Side-chain swaps in an antibody Fv against human PPT2

The target is human lysosomal thioesterase PPT2, whose residues carry no prefix: SYKPVIVVHGLFDSSYSFRHLLEYINETHPGTVVTVLDLFDGRESLRPLWEQVQGFREAVVPIMAKAPQGVHLICYSQGGLVCRALLSVMDDHNVDSFISLSSPQMGQYGDTDYLKWLFPTSMRSNLYRICYSPWGQEFSICNYWHDPHHDDLYLNASSFLALINGERDHPNATVWRKNFLRVGHLVLIGGPDDGVITPWQSSFFGFYDANETVLEMEEQLVYLRDSFGLKTLLARGAIVRCPMAGISHTAWHSNRTLYETCIEPWLS

The starting Fv, numbered sequentially along its heavy (H:) and light (L:) chains, is: VH: QVQLVQSGAEVKKPGSSVKVSCKASGGTFSNYAISWVRQAPGQGLEYLGYIIPIYGTPNYNEKFKGRVTITADKSTSTAYMELSSLRSEDTAVYYCARGSKYFDWTPYYMDVWGQGTMVTVSS VL: DVVMTQSPLSLPVTLGQPASISCRSSQSLVHSDGNTYLYWFQQRPGQSPRRLIYKVSNRDSGVPDRFSGSGSGTDFTLKISRVEAEDVGVYYCMQGTYWPPTFGQGTKLEIK

Backbone model:
């Protein structure tokens, strides 16, 4: 039988969005127990990411306890950051495949409709003034805002991303790295036509330097220092990179070719 | 390696103000919480407030209710605490303390302390 | 504000003997992130305070292993397994879970 699958949604999202993904899993892996966590739906997805991590942690514990052979995580967009933090804070997780579905793993530096809805006069060049304030950090979106032109503010103000990336010293960093390294596979999915994640390479732990040139994962300081385990995972052969063109941000969980190519092989 | 050096002792009259400085050396300044704590002679420790210089906005203990002002000058790596409307019970040693590089939900780690500044309020 | 109550307030101890200082909070110090922000400071005569223990039980670098912290929720303890002459001073607990941070009254440790 197949390991249970836990699905974690993104910003302004809910469990309904994954109905096609559920159908694909049922067709290729019949009998798989799939739980789409129905927490922090819609506007509640704007709550601070550490609050969301705590809530999702409480929800996954009984599911993992019932599956001693392990579970898989499929985590979409903002949900991929929730899941990565979850794997760091849980010393008893039994996740085999962590499937990161177009998640801004190294952060976001792009204008979006919901940012304009929240902050109508802001542009990516000035959003750091809001996001790198204590008030701004009360919004999940700002917890992973990463302005490459104000890196000192990011490093000091980020209450979430800079911490889980090990970009700022943290007494739990060694334990978080140890916990994260217990994952069997890290499956990174994303593509150039996403349209929301900026740069799209953030889904593969790539990001802008100060000149907005994208540096790939292996050029990032967090990789080179192995701050939370990326270098170790890559050396183990545990990182799978699955880029796919032609898929917009809202289509990752409803594209059959994407599922068959990038997700299905990792749902043992 | 990080050192905090405070300004010298002061004698003040009731009703006046005092401004104590705290200069940091041996590391980056702007991204550490600078806390202010006082100790009346023979008494315990009392927290006044903090600033994280990169934010620029301090947070104050309500007990001091508009009498305390905490600021920072990033160009000189110096934090300041000003206490106004001084009373005799404000006679104390005033300490600055630096929070850890570590950022958790609370910036009160205070792992490096200044030498203290005696402020005497006498009529 | 969270009230921190230390006992005893005065602790005469014979050199080489253990010492134990109690600290109790008026409410649980468990933060929403799961951590407990309880600290212990030592102030030797004429000196600035020095942090000994952070987050209940973690010794700072350079703190001798004869110092240990323990506890949970509202009740915390600092222990010195064998008191040495250099341990003379005042010990404070502090909570950092709730704004503002608050200290206990202090425990004066003296050699008998």
């Amino acid at each position: 039988s197949y390991k249970p699958v836990i699905v974690v949604h993104g910003l302004f999202d809910s469990s309904y969005s994954f109905r096609h993904l559920l159908e694909y899993i049922n067709e290729t892996h019949p009998g798989t127990v799939v739980t789409v966590l129905d927490l922090f739906d819609g506007r509640e997805s704007l709550r601070p990411l550490w609050e969301q991590v705590q809530g999702f942690r409480e929800a996954v514990v009984p599911i993992m306890a019932k599956a001693p052979q392990g579970v898989h995580l499929i985590c979409y967009s903002q949900g991929g950051l929730v899941c990565r933090a979850l794997l760091s804070v849980m010393d008893d997780h039994n996740v085999d495949s962590f499937i990161s579905l177009s998640s801004p793993q190294m952060g976001q530096y792009g204008d979006t409709d919901y940012l304009k809805w929240l902050f109508p006069t802001s542009m990516r060049s000035n959003l750091y003034r809001i996001c790198y304030s204590p008030w701004g950090q009360e919004f999940s979106i700002c917890n992973y805002w990463h302005d490459p032109h104000h890196d000192d503010l990011y490093l000091n103000a980020s209450s979430f991303l800079a911490l889980i990336n090990g970009e700022r010293d943290h007494p739990n960093a060694t334990v978080w790295r140890k916990n994260f390294l217990r994952v069997g596979h890290l499956v990174l999915i994303g593509g150039p036509d996403d349209g929301v994640i900026t740069p799209w390479q953030s889904s593969f732990f790539g990001f802008y330097d100060a000149n907005e040139t994208v540096l790939e994962m292996e050029e990032q300081l967090v990789y080179l220092r192995d701050s939370f385990g990326l270098k170790t995972l890559l050396a183990r052969g545990a990182i799978v990179r699955c880029p796919m063109a032609g898929i917009s941000h809202t289509a990752w969980h409803s594209n059959r070719t994407l599922y068959e190519t990038c997700i299905e092989p990792w749902l043992s | 390696q990080v050192q905090l050096v405070q300004s010298g002792a002061e004698v003040k009259k009731p009703g006046s103000s005092v401004k104590v400085s705290c200069k940091a050396s041996g590391g980056t300044f702007s991204n550490y919480a600078i806390s202010w704590v006082r100790q009346a002679p023979g008494q315990g420790l009392e927290y006044l407030g903090y600033i994280i210089p990169i934010y620029g906005t301090p947070n104050y203990n309500e007990k001091f209710k508009g009498r305390v002002t905490i600021t920072a000058d990033k160009s000189t790596s110096t934090a300041y605490m000003e206490l106004s409307s001084l009373r005799s019970e404000d006679t104390a040693v005033y300490y600055c303390a630096r929070g850890s590089k570590y950022f958790d939900w609370t910036p009160y780690y205070m792992d490096v302390w200044g030498q203290g500044t005696m402020v005497t309020v006498s009529s | 504000d969270v009230v921190m109550t230390q006992s005893p307030l005065s602790l005469p101890v014979t050199l080489g003997q253990p010492a134990s200082i109690s600290c109790r909070s008026s409410q649980s110090l468990v933060h929403s992130d799961g951590n407990t922000y309880l600290y212990w400071f030592q102030q030797r005569p004429g000196q600035s305070p020095r942090r000994l223990i952070y987050k209940v039980s973690n010794r700072d670098s350079g703190v001798p292993d004869r110092f240990s912290g323990s506890g949970s929720g509202t009740d915390f303890t600092l222990k010195i397994s064998r008191v040495e002459a250099e341990d003379v001073g005042v010990y404070y607990c502090m909570q950092g879970t709730y704004w503002p941070p608050t200290f206990g009254q202090g425990t004066k440790l003296e050699i008998k």

All structures and binding effects here are model predictions, and experiments might show otherwise.

1. The starting design, our first baseline, has no reliable pose from which to read contacts. Agree or disagree that H:P58A/H:G99D makes it a better binder? Disagree; predicted binding is equally poor. No clear pose emerges, and the baseline stays.

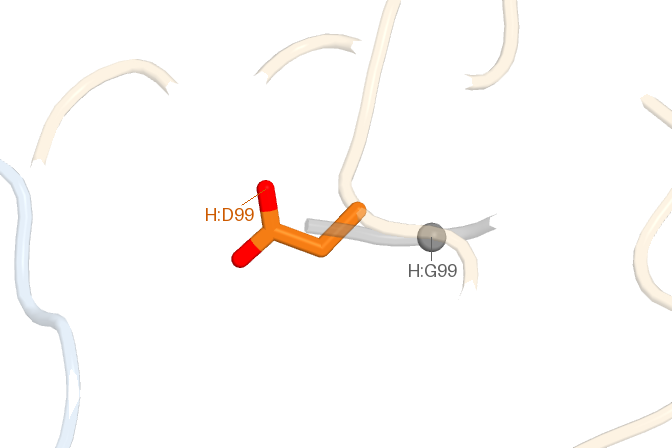
H:G99D has no target residue near enough to draw; close-ups show old side chains in gray, new ones in orange and target residues in blue. Each close-up shows one of several predicted models, with close polar atoms joined by dashes; only those that persist from model to model count as bonds in the text.

2. Suppose H:N31R/H:P58A were present, again at positions with no assignable contacts. Would the Fv bind more poorly? No, it is predicted to bind about as poorly as before. The pose remains unsettled, and neither swap is kept.

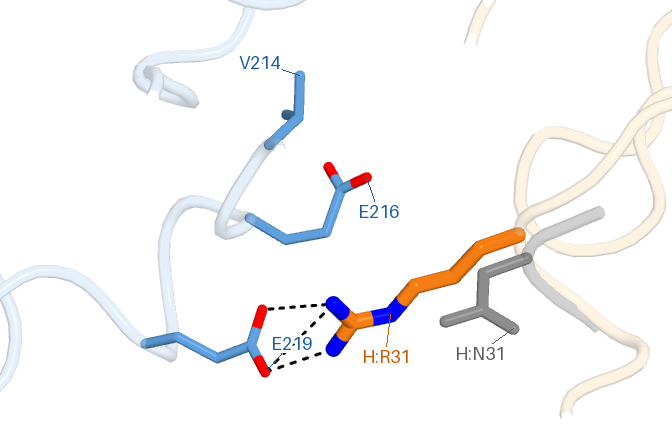
H:N31R is shown with target V214, E216 and E219, the old binder laid onto the new pose.

3. Would H:I54D/H:P58A, two CDR-H2 swaps in the same unplaced baseline, make the binder better? Probably not; modelled binding looks unchanged. There is still no dependable interface to interpret, so the baseline stands.

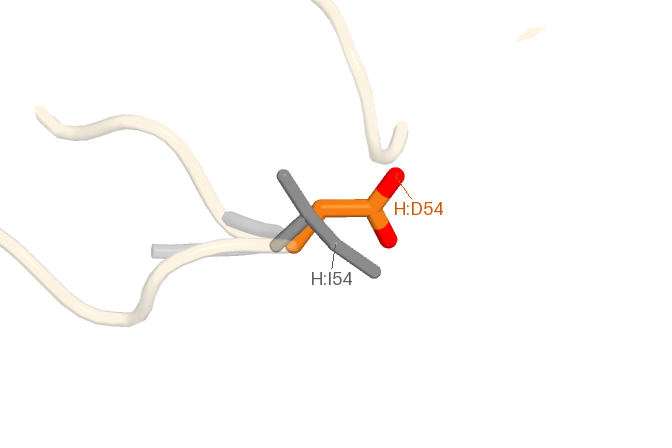
H:I54D is shown with the old binder laid onto the new pose and no target residue within drawing range.

4. H:Y50I/H:Y102W replaces two tyrosines with no established partners. Good idea or bad idea for binding? Good idea; predicted affinity rises sharply, and this variant becomes the baseline. H:I50 rests against A245, while H:W102 in CDR-H3 packs against W200, F204 and P243. The broad indole plausibly suits that hydrophobic patch, although neither swap can take the credit alone.

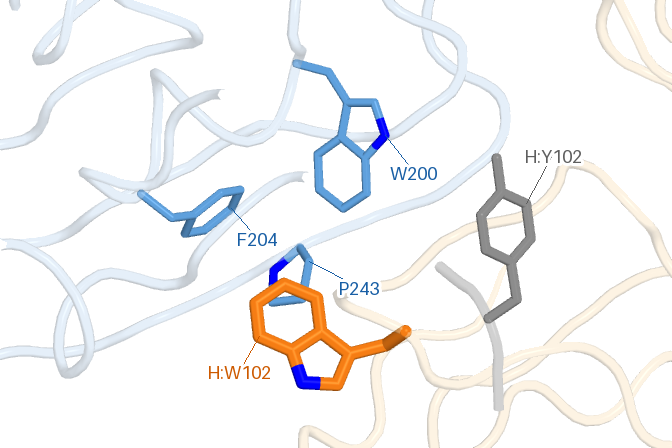
H:Y102W is shown with target W200, F204 and P243, the old binder laid onto the new pose.

5. H:P58 grazes M244 and T257, and H:W105 lies against P192 and W200. After H:P58A/H:W105S, how well does the Fv bind? It is predicted to bind far better, and both swaps join the baseline. H:A58 keeps the same faint contacts, the H:S105 backbone hydrogen-bonds to W200, and H:P107 now meets P192. Shedding a bulky ring may let CDR-H3 settle, though losing the proline in CDR-H2 could also contribute.

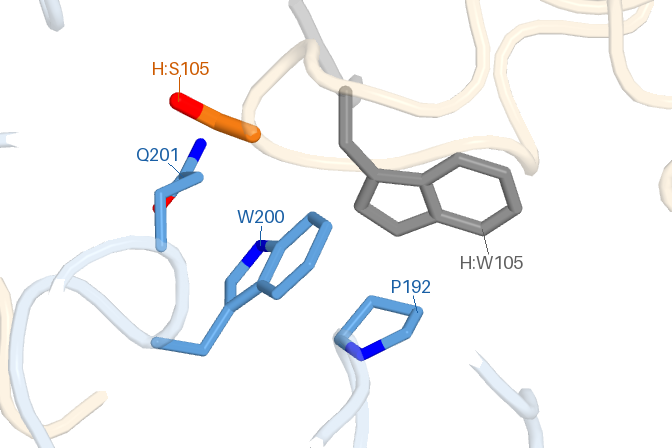
H:W105S is shown with target P192, W200 and Q201.

6. H:I50 now only brushes A245, H:I54 has no steady partner, and H:N59 hydrogen-bonds to the backbone of A245 and G246. What does H:I50Y/H:I54E/H:N59H do to affinity? Computed affinity decreases, so the baseline stays. H:Y50 packs against A245 and bonds to its backbone, while H:E54 makes no lasting contact. H:H59 leans on M244 and G246 but keeps only the A245 bond, and the H:S105 backbone bond to W200 disappears. Asparagine's compact amide may match this stretch of target backbone better than a ring does.

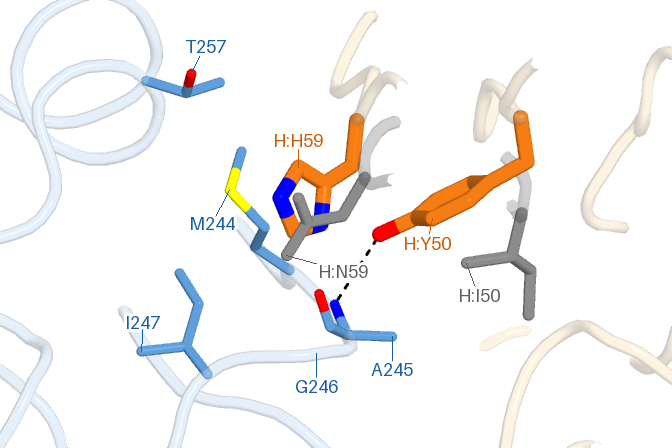
H:N59H/H:I50Y is shown with target M244, A245, G246, I247 and T257.

7. H:I50Y/H:I54E/H:N59Y alters the same three residues, including the asparagine bonded to A245 and G246. Agree or disagree that this variant beats the baseline? Disagree; it is predicted to bind far worse and is dropped. No reliable pose remains. It differs from variant 6 only at H:59, suggesting that the larger tyrosine is harder to accommodate there than histidine, at least alongside H:Y50.

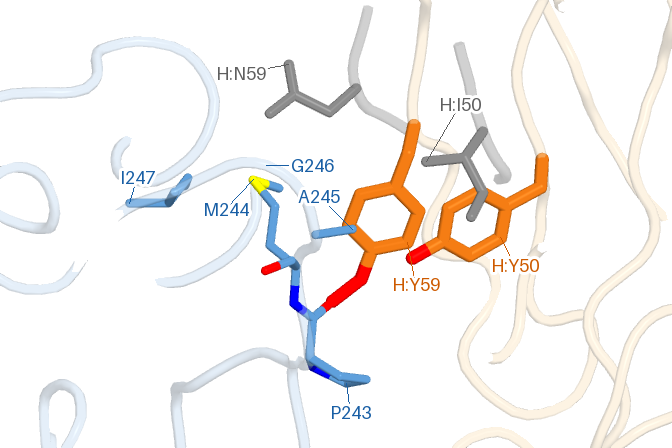
H:N59Y/H:I50Y is shown with target residues P243 through I247.

8. Suppose H:I50Y/L:H31R replaced two residues that lightly touch A245 and P192, respectively. Would the Fv become a poorer binder? Probably yes, by the prediction, so the baseline holds. H:Y50 again bonds to A245, and L:R31 bonds to the P192 backbone and forms a salt bridge with D193. However, H:T57 loses its packing against M244, H:P107 its packing against P192, and H:S105 its backbone bond to W200. These losses may outweigh the gains.

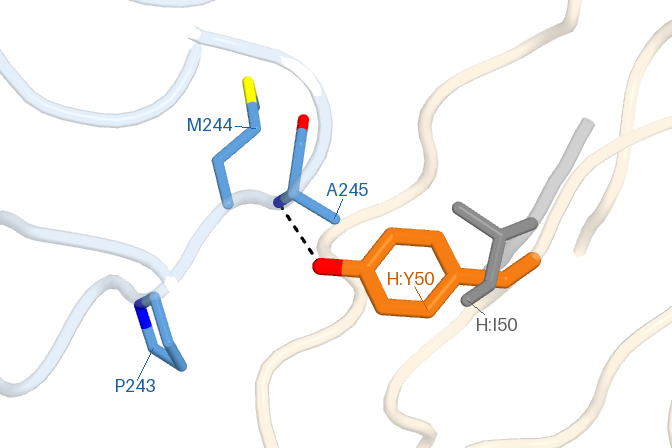
H:I50Y is shown with target P243, M244 and A245.

9. H:Y108 both packs against D193 and hydrogen-bonds to it, whereas H:I50 skims A245 and H:I54 has no regular contact. Would H:I50Y/H:I54E/H:Y108F make the binder better? Probably not; modelled binding looks far worse, and the variant is set aside. It has no trustworthy pose. Phenylalanine lacks the hydroxyl that can bond to D193, a plausible cause, though that swap is not tested alone.

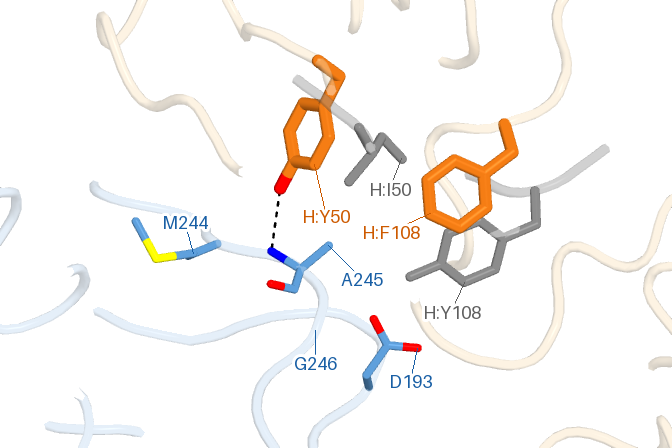
H:Y108F/H:I50Y is shown with target D193, M244, A245 and G246.

10. H:I50Y/H:I54E/H:D104G combines the same CDR-H2 pair with removal of an aspartate that just reaches W200 and Q201. Good idea or bad idea? Neither, really; predicted binding holds steady, and the baseline is unchanged. H:Y50 bonds to A245, the H:G104 backbone bonds to Q201, and H:K101 forms a salt bridge with E216. Backbone bonds from H:F103 to Q201 and H:S105 to W200 are lost, so gains and losses may cancel. The shared pair can evidently be tolerated, which casts suspicion on the third swaps in variants 6, 7 and 9, unless glycine compensates here.

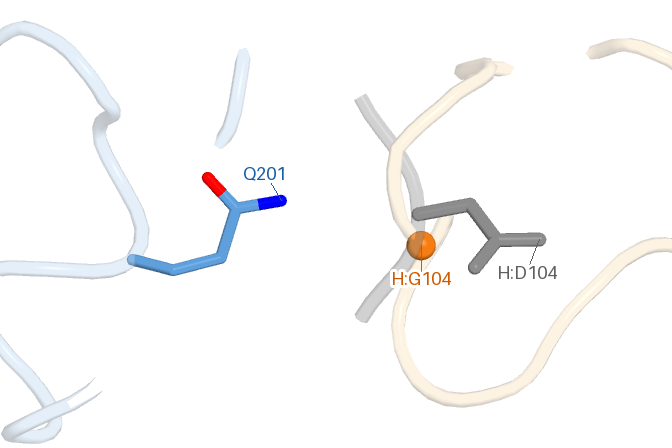
H:D104G is shown with target Q201.

11. H:N31, H:A33 and H:I54 make no steady contacts, while L:S32 shares a backbone hydrogen bond with D111 and both bonds to and touches T198. After H:N31T/H:A33Y/H:I54E/L:S32Y, how well does the Fv bind? It is expected to bind slightly better, and all four swaps enter the baseline. L:Y32 lies along G195, V196, I197 and T198, bonding to the backbone of G195 and I197. H:Y33 only grazes P192 and A245, and the other two remain unengaged. The tyrosine's wider coverage of the target loop is the likeliest contributor, but its effect is not isolated.

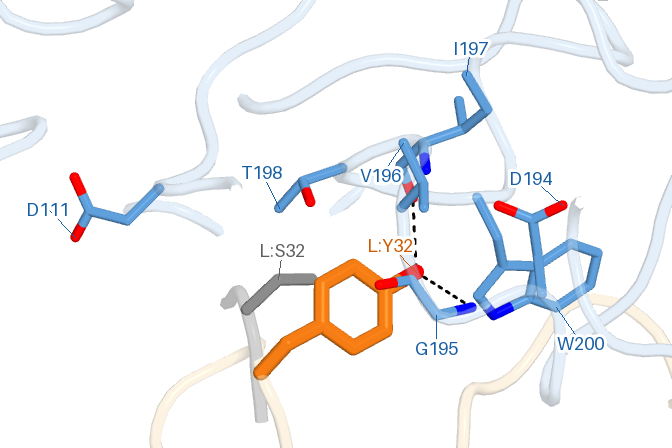
L:S32Y is shown with target D111, D194 through T198, and W200.

12. H:I52 packs against P243, while L:H31 brushes P192 and L:D33 brushes R124. How does H:I52L/L:H31R/L:D33T affect affinity? There is no discernible predicted effect, and the baseline stays. H:L52 preserves the P243 contact, L:R31 bonds to the P192 backbone and pairs with D193, and L:T33 makes only glancing contacts. Losing H:W102's packing against W200 and L:Y32's bond to G195 may offset the new salt bridge.

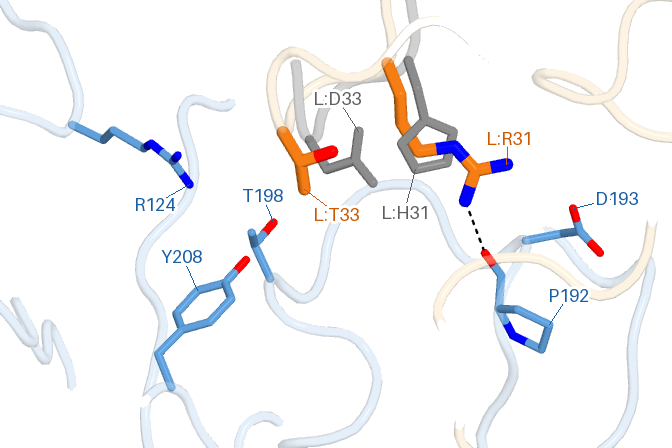
L:H31R/L:D33T is shown with target R124, P192, D193, T198 and Y208.

13. H:I50F/L:H31R/L:D33T replaces residues in marginal contact with A245, P192 and R124, respectively. Agree or disagree that it improves on the baseline? Disagree; computed binding is far worse, and the swaps are discarded. No dependable pose survives to explain why. Since variant 12 tolerates the light-chain pair, H:F50 is the main suspect, perhaps because it adds a ring's bulk without tyrosine's hydrogen bond to A245.

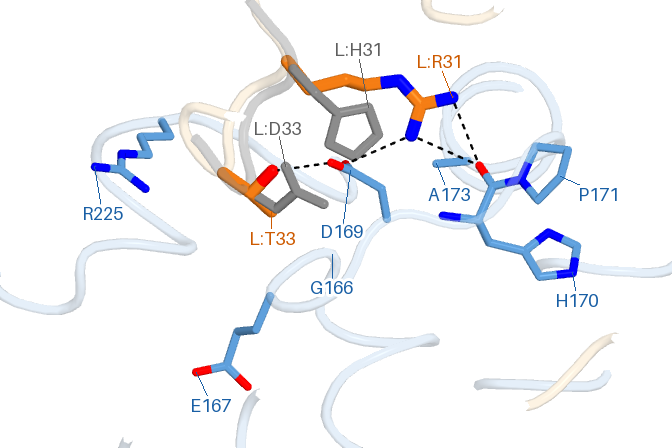
L:D33T/L:H31R is shown with target residues including E167, D169, H170 and R225, the old binder laid onto the new pose.

14. Suppose H:N61A/L:H31R/L:D33T were present, changing a framework residue with no steady contact and the pair that skims P192 and R124. Would binding be poorer? No, it is predicted to be about as good as before, and the baseline remains. L:R31 again engages P192 and D193, but L:Y32 loses its bond to G195 and its packing against I197. The light chain appears to trade one grip for another.

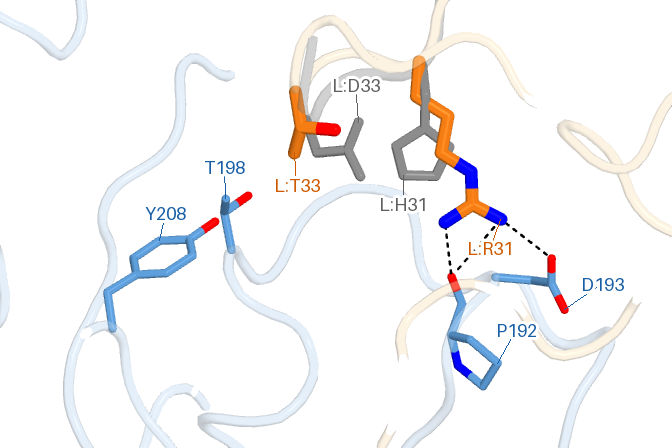
L:H31R/L:D33T is shown with target P192, D193, T198 and Y208.

The best design overall is variant 11, predicted to bind far better than the start: VH: QVQLVQSGAEVKKPGSSVKVSCKASGGTFSTYYISWVRQAPGQGLEYLGIIIPEYGTANYNEKFKGRVTITADKSTSTAYMELSSLRSEDTAVYYCARGSKWFDSTPYYMDVWGQGTMVTVSS VL: DVVMTQSPLSLPVTLGQPASISCRSSQSLVHYDGNTYLYWFQQRPGQSPRRLIYKVSNRDSGVPDRFSGSGSGTDFTLKISRVEAEDVGVYYCMQGTYWPPTFGQGTKLEIK

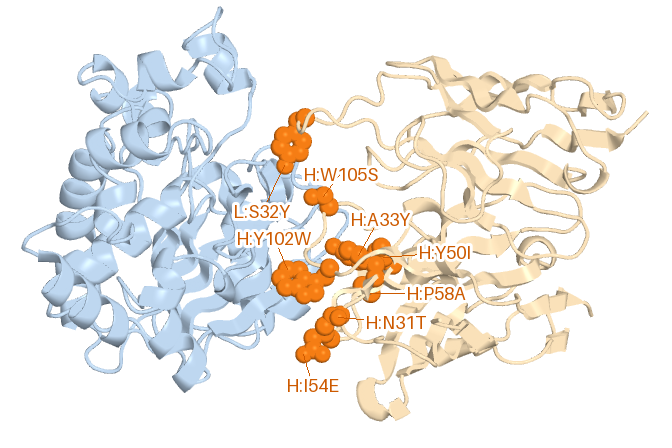
The final complex shows the target in pale blue, the binder in pale orange and side chains that differ from the start as orange spheres.

Against PPT2, the predictions favor a large aromatic at H:102 for the W200, F204 and P243 patch, with H:F103 against Q201 and V214 through E216. They also favor a small polar H:S105 beside W200 and Q201, H:P107 against P192, and a hydroxyl-bearing H:Y108 for D193.

In CDR-H2, the preferred arrangement has H:I52, H:Y55 and H:T57 around P243, a compact H:N59 amide bonding to the A245 and G246 backbone, and an aliphatic H:I50. In the light chain, aromatic L:Y32 covers G195 through T198, and L:W99 meets D193 and G246.

Although every swap comes in combination, the predictions argue against rings at H:59 and phenylalanine at H:50 or H:108. Restoring H:Y50 or adding a salt bridge through L:R31 brings no predicted gain in the variants tried, possibly because the new contacts come at the expense of existing ones.